# Side-chain substitutions in a minibinder against a Micrococcaceae restriction endonuclease

The target was a restriction endonuclease from Micrococcaceae.

Target sequence: MAADLAKVLRRLPDFIHVLQQRRPDWPIGEAIKDERELQVLVEALLRTLFDDVRPEDYTPSRGGANSRVDFVLPEVGVVVETKMTRETMSAKKLGEELLVDAGRYPAHPNCEAVVAYVYDPDKRLQNPRGIERDLTQMTGSGIAFFCVIS

Starting binder sequence: MSEKEMEEALERLLEEGDEESANEVARIIREYAEEDFSSEGKEMLEEADEAVEEGDIDEAVRILIILAMAFMAINQ

The predicted pose of the binder on its target:
Amino acid sequence: MAADLAKVLRRLPDFIHVLQQRRPDWPIGEAIKDERELQVLVEALLRTLFDDVRPEDYTPSRGGANSRVDFVLPEVGVVVETKMTRETMSAKKLGEELLVDAGRYPAHPNCEAVVAYVYDPDKRLQNPRGIERDLTQMTGSGIAFFCVIS
Amino acid sequence: MSEKEMEEALERLLEEGDEESANEVARIIREYAEEDFSSEGKEMLEEADEAVEEGDIDEAVRILIILAMAFMAINQ
């Protein structure tokens, strides 16, 4: 399930692009401008598949800055983190942020896998497939970690 | 098979955005995947059908794009 979700998320910009061309007047067809708008779309997708989708306001605090997760899916033991690239985000900074988040995910009960989705519509990251490979197998706690950049 | 059929139906939905293309996506979901959707996902499918019946095809298309994406996650 986590790997299948990652595959769909990798195609998300293709779907958004076609919507922008075909239905430019729809909210979903407008350019996603920040992480909040991205989270709304990702939440809608998750809720079609899972009865129990717990947004970050539902998640216990772990302490430490920027340690919030976006969604918890207890039915399958998956945590979903979403990020959108910004002008100041380098591949190194992205990796550092995801590593910090990965170290905090074991605080969630029954977490077996993490999907870290990075939405990069402006192609700010130069080698996204390489970054995905470097980050996807990076776990010291036995939790599967999937990085998906699209 | 069912993934390829959905990909083709989704392409038609995005290009045409009409009643026929909407009904095709809904049919594929019901035939292959509805039991795998959450309660909210099944409700969305009913809402898309209702939107088609009421002539609000744009609303039906918006819903069905999300469901088609979910369908492909299930069938990979």

All structures and outcomes described here were predicted computationally, and none was tested by experiment.

## 1. G17Y/M69D

G17Y/M69D was a predicted downgrade to binding and was discarded. Binder Gly17, in a loop, had hydrogen-bonded through its backbone to target Arg23, while Met69 on helix 4 had rested against target Val8, Leu12 and Phe15. The candidate could not be placed reliably. Burying a charge among those nonpolar residues was a plausible cause, although Tyr17 may have contributed.

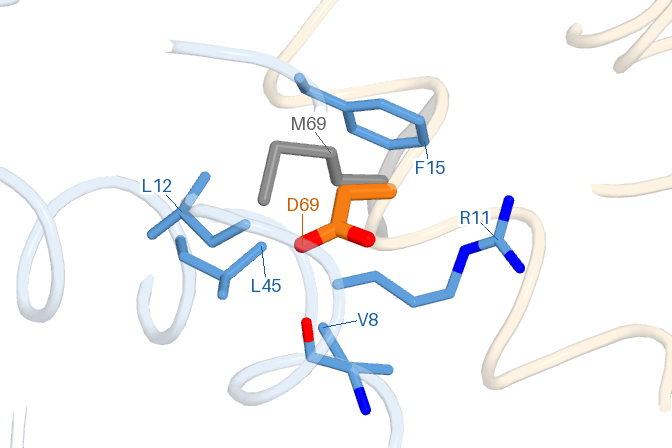
M69D beside target Val8, Leu12 and Phe15, with the old side chain gray, the new one orange and target residues blue. These views use one predicted model apiece and draw its polar contacts as dashes; only those that persist from model to model count as bonds in the text.

## 2. A73V

Introduced into helix 4, A73V improved predicted binding and was retained. Alanine had reached only target Val8, whereas valine also met Met1, Asp4, Leu5 and Leu49. Its extra methyl groups probably filled spare room on this largely nonpolar surface.

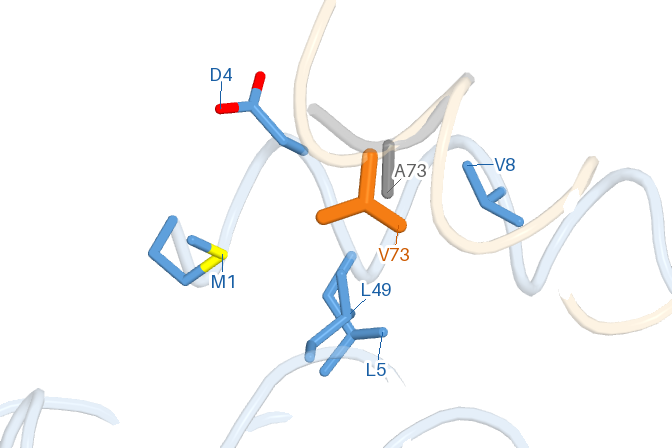
A73V among target Met1, Asp4, Leu5, Val8 and Leu49.

## 3. E11L/I65Y

Modelling placed E11L/I65Y above the parent sequence, and both substitutions were carried forward. On binder helix 1, Glu11 had lacked a stable partner, but leucine lay against target Phe15. Tyr65 on helix 4 preserved the contact with target Leu19. Broader hydrophobic coverage may have explained the gain, though neither substitution was examined alone.

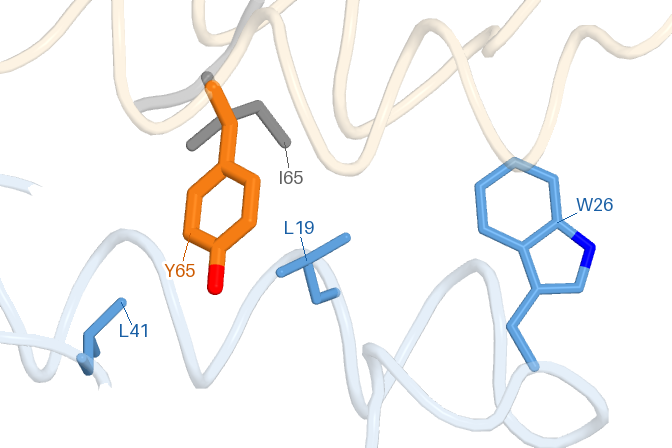
I65Y near target Leu19, Trp26 and Leu41.

## 4. I66V

With I66V, predicted affinity held steady, and the parent sequence stood. This helix 4 position kept target Ala44 and exchanged Leu41 for Leu45, while binder Tyr65 lost target Leu19. The site apparently tolerated a smaller aliphatic group.

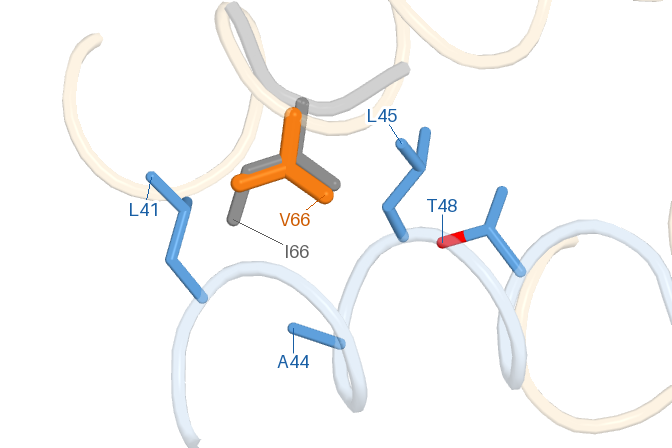
I66V facing target Leu41, Ala44, Leu45 and Thr48.

## 5. L14R

L14R amounted to a neutral substitution for predicted binding and was not adopted. On helix 1, leucine had covered target Phe15, Val18 and Leu19; arginine retained only Val18, and binder Leu10 and Leu11 lost Phe15. New helix 4 contacts with target Met1, Val18 and Leu49 may have compensated.

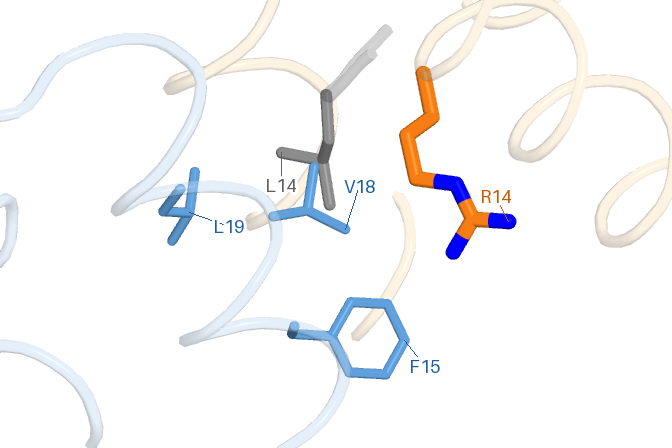
L14R beside target Phe15, Val18 and Leu19.

## 6. G41L

Introduced into helix 3, G41L was a severe setback for predicted binding and was rejected. Glycine had only grazed target Arg47 and Thr48, and leucine yielded no dependable complex. This close approach probably left no room for a bulky side chain.

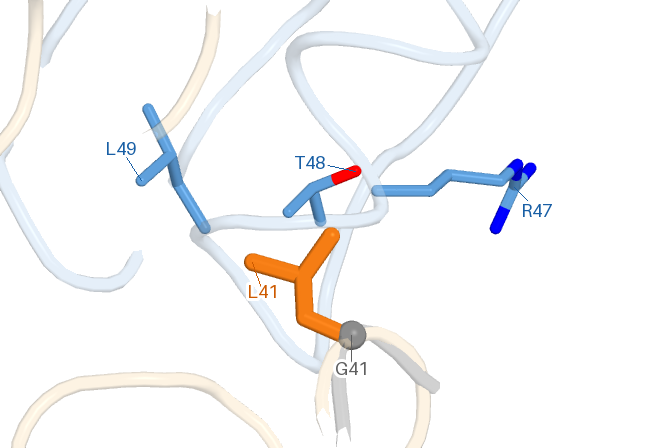
G41L overlaid on the earlier pose, near target Arg47, Thr48 and Leu49.

## 7. D49A/V61I

The calculations put D49A/V61I far below the parent sequence, which was kept. Binder Val61 on helix 4 had touched target Trp26 and Ile28, whereas Asp49 on helix 3 had no persistent target partner. No convincing bound arrangement emerged, so crowding by isoleucine could not be distinguished from an indirect effect of losing aspartate.

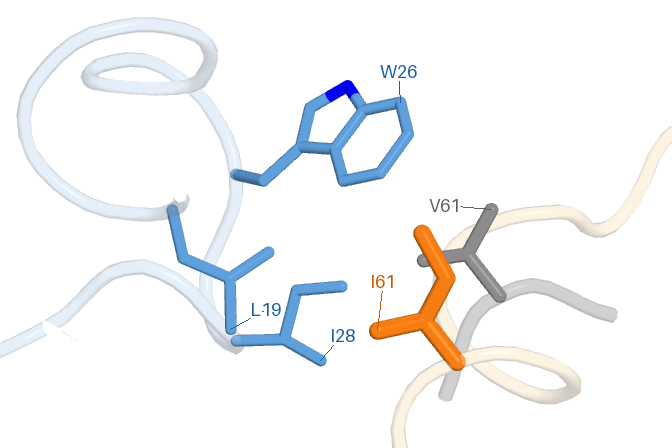
V61I overlaid on the earlier pose, near target Leu19, Trp26 and Ile28.

## 8. E16K/S38E

When the binder carried E16K/S38E, predicted affinity fell sharply, and the pair was dropped. Binder Ser38, in a loop, had hydrogen-bonded to the backbone of target Arg47 and Thr48 and lain against Phe50 and Asp51. Glu16 on helix 1 had engaged target Arg23 through its own backbone. The candidate's placement was unresolved, but each substitution plausibly brought like charges together: Glu38 near target Asp51, and Lys16 near target Arg23.

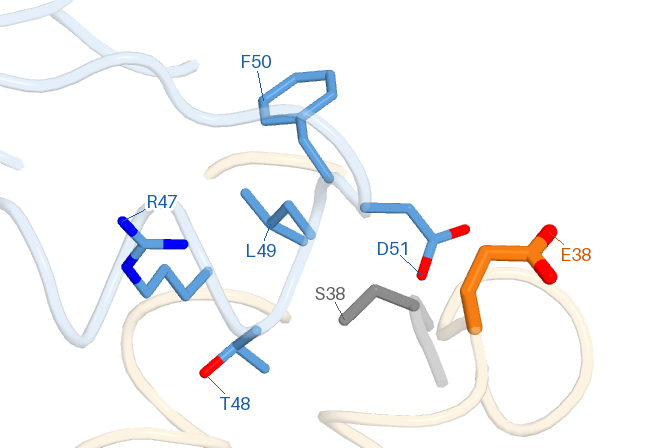
S38E overlaid on the earlier pose, beside target Arg47 through Asp51.

## 9. E19A/D49A

E19A/D49A represented a large predicted downgrade and was discarded. Neither binder Glu19 on helix 2 nor Asp49 had consistently touched the target, so contacts did not explain why no reliable complex formed. Both candidates containing D49A fared badly, suggesting, without isolating, a structural or electrostatic role for that aspartate.

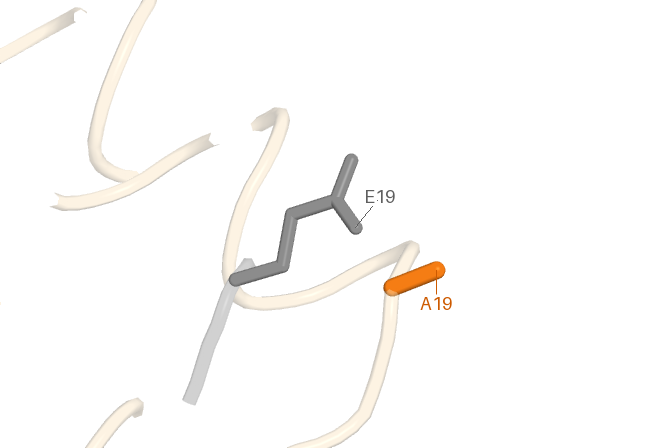
E19A overlaid on the earlier pose, with no target residue close enough to draw.

## 10. A70I/V73I

Introduced into helix 4, A70I/V73I was a major setback for modelled binding and was rejected. Binder Ala70 had met target Thr48 and Leu49, and Val73, one turn away, shared Leu49. The candidate had no trustworthy binding orientation. Enlarging both residues may have overfilled a snug region.

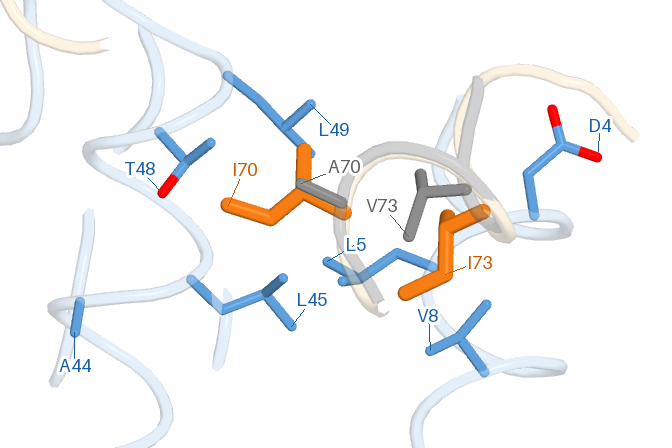
A70I/V73I overlaid on the earlier pose, near target Leu5, Val8, Thr48 and Leu49.

## 11. M1S/Y65F

Modelling ranked M1S/Y65F above the parent sequence, which it replaced. Binder position 1 made no lasting target contact in either form. Tyr65 had touched target Leu19, while phenylalanine also reached Phe15 and Ile16, although binder Val61 lost target Ile28. Removing the hydroxyl probably suited this nonpolar patch, but an effect of Ser1 was not excluded.

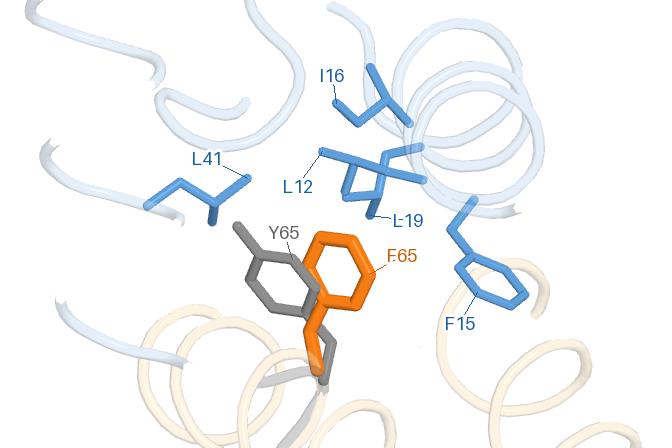
Y65F among target Leu12, Phe15, Ile16, Leu19 and Leu41.

## 12. I57W/D58E

With I57W/D58E on helix 4, predicted affinity rose, and both were retained. Unlike isoleucine, Trp57 settled against target Trp26. Glu58 gave up aspartate's hydrogen bond to that tryptophan but stayed against it and added target Pro27. Fuller coverage of this target loop was a likely explanation.

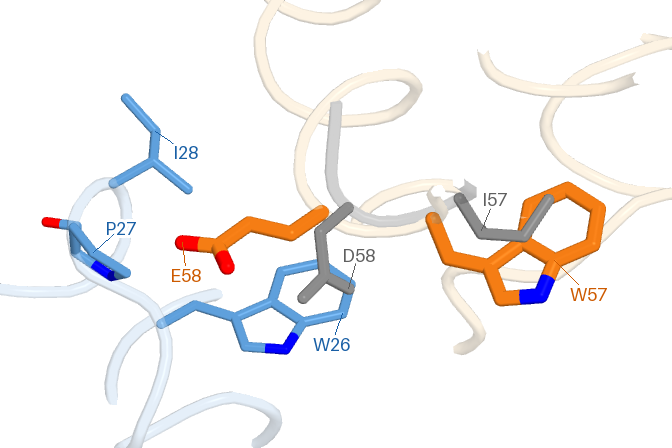
I57W/D58E beside target Trp26, Pro27 and Ile28.

## 13. F37H/M44A

F37H/M44A was a steep downgrade in predicted binding and was not kept. Binder Phe37, in a loop, had leaned on target Thr48, which Met44 on helix 3 only brushed. The complex became uncertain, perhaps because the binder lost hydrophobic support around its Ser38 loop.

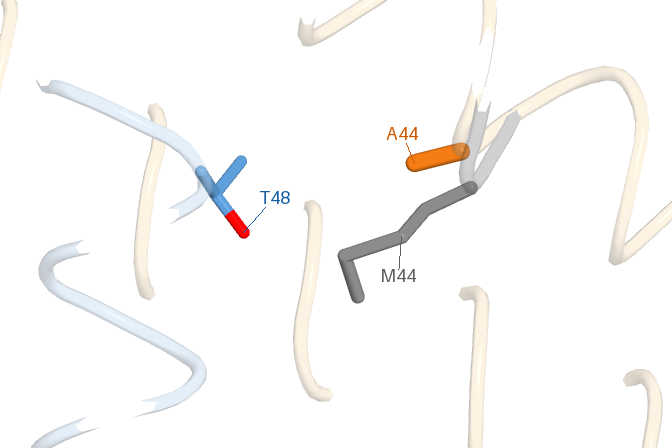
M44A overlaid on the earlier pose, near target Thr48.

## 14. L14W/M69Y

Introduced together, L14W/M69Y set predicted binding far back and was rejected. Trp14 retained only target Leu19, and binder Leu10 and Leu11 lost target Phe15. Tyr69 kept methionine's partners, adding target Leu45 and a hydrogen bond to the backbone of target Leu12. Despite these additions, the larger rings may have disturbed the seating of helix 1.

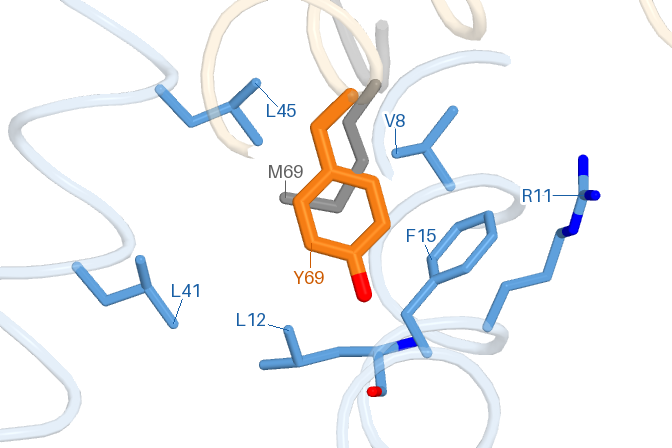
M69Y among target Val8, Leu12, Phe15 and Leu45.

## 15. E7S/Q76M

The calculations left E7S/Q76M level with the parent sequence, which stood. On helix 1, the Glu7 salt bridge to target Arg11 became a serine hydrogen bond. At the binder's C-terminus, methionine met target Asp4 and Lys7 as glutamine had. Both positions appeared permissive.

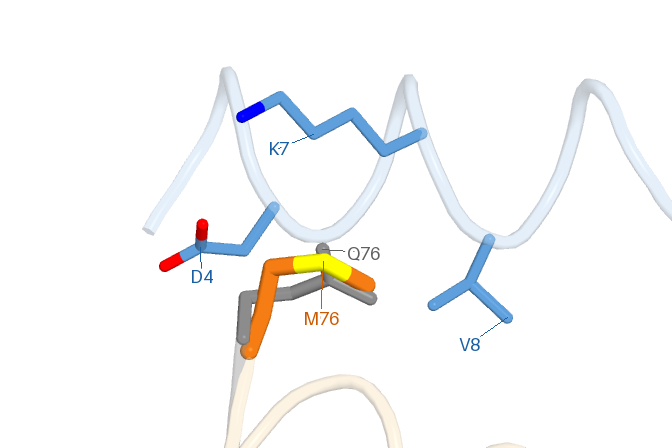
Q76M near target Asp4, Lys7 and Val8.

## 16. E58D/I66A

With E58D/I66A, expected affinity was essentially unchanged, and the pair was not adopted. Binder Asp58 lost target Trp26, kept Pro27 and hydrogen-bonded to the Ile28 backbone, while Ala66 still touched target Ala44. Tolerance of this reversion hinted that Trp57 had mattered more than Glu58 in candidate 12.

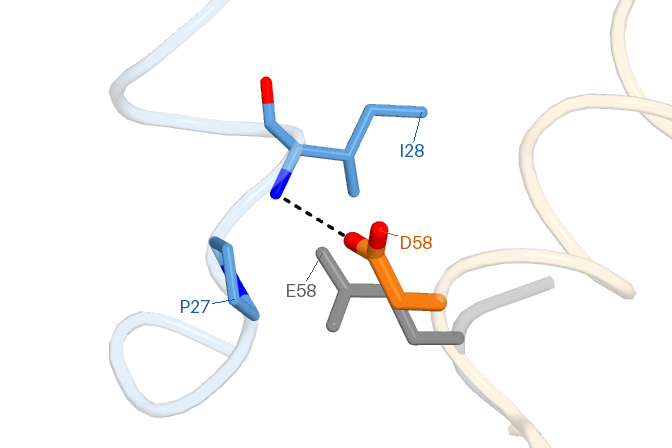
E58D near target Pro27 and Ile28, with the old binder overlaid on the new pose.

## 17. L14I/M44Y

L14I/M44Y was a predicted downgrade and was discarded. Ile14 kept target Val18 and Leu19 and gained Arg22 and a backbone hydrogen bond to Arg23, while Tyr44 rested on target Thr48. However, binder positions 14 and 69 both lost target Phe15, which may have outweighed the additions.

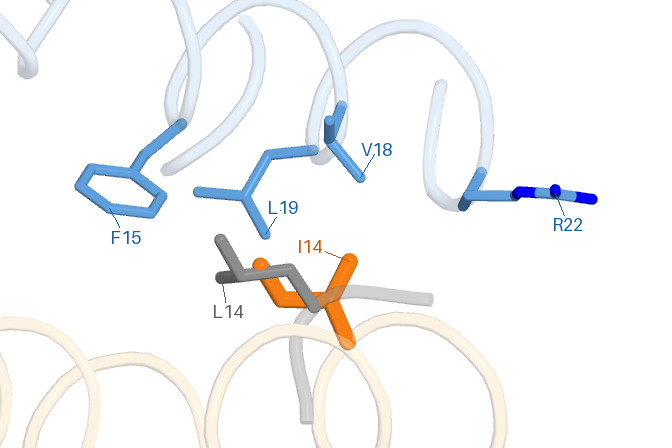
L14I beside target Phe15, Val18, Leu19 and Arg22.

## The resulting design and the target's preferences

Candidate 12 was the best overall, with predicted binding far better than that of the starting design. It carried M1S/E11L/I57W/D58E/I65F/A73V.

Final binder sequence: SSEKEMEEALLRLLEEGDEESANEVARIIREYAEEDFSSEGKEMLEEADEAVEEGDWEEAVRILFILAMAFMVINQ

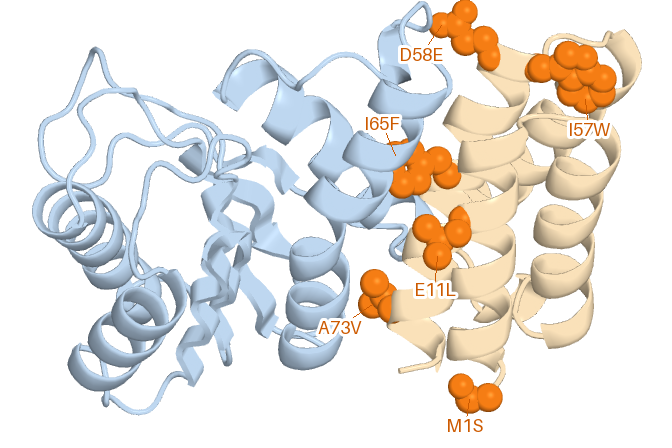
The final complex, with the target pale blue, the binder pale orange and side chains that differ from the start as orange spheres.

The predictions favored closely fitted hydrophobic coverage from binder helices 1 and 4. Leucines at 10, 11 and 14, phenylalanine at 65 and methionines at 69 and 72 surrounded target Phe15. Binder Trp57 and Val61 covered target Trp26, while the compact Ala70 and Val73 suited the surface around target Leu49. Binder Ser38 provided a small polar anchor to the target backbone, with glycine preferred over leucine at nearby position 41. Positions 7, 58, 66 and 76 tolerated alternatives, and position 14 accepted arginine without benefit.

The predictions disfavored bulk at binder position 41. Less certainly, because the evidence came from paired substitutions, they argued against acidic residues at 38 or 69, removal of Asp49, joint replacement of Phe37 and Met44 with less hydrophobic residues, and simultaneous enlargement of 70 and 73 or of 14 and 69.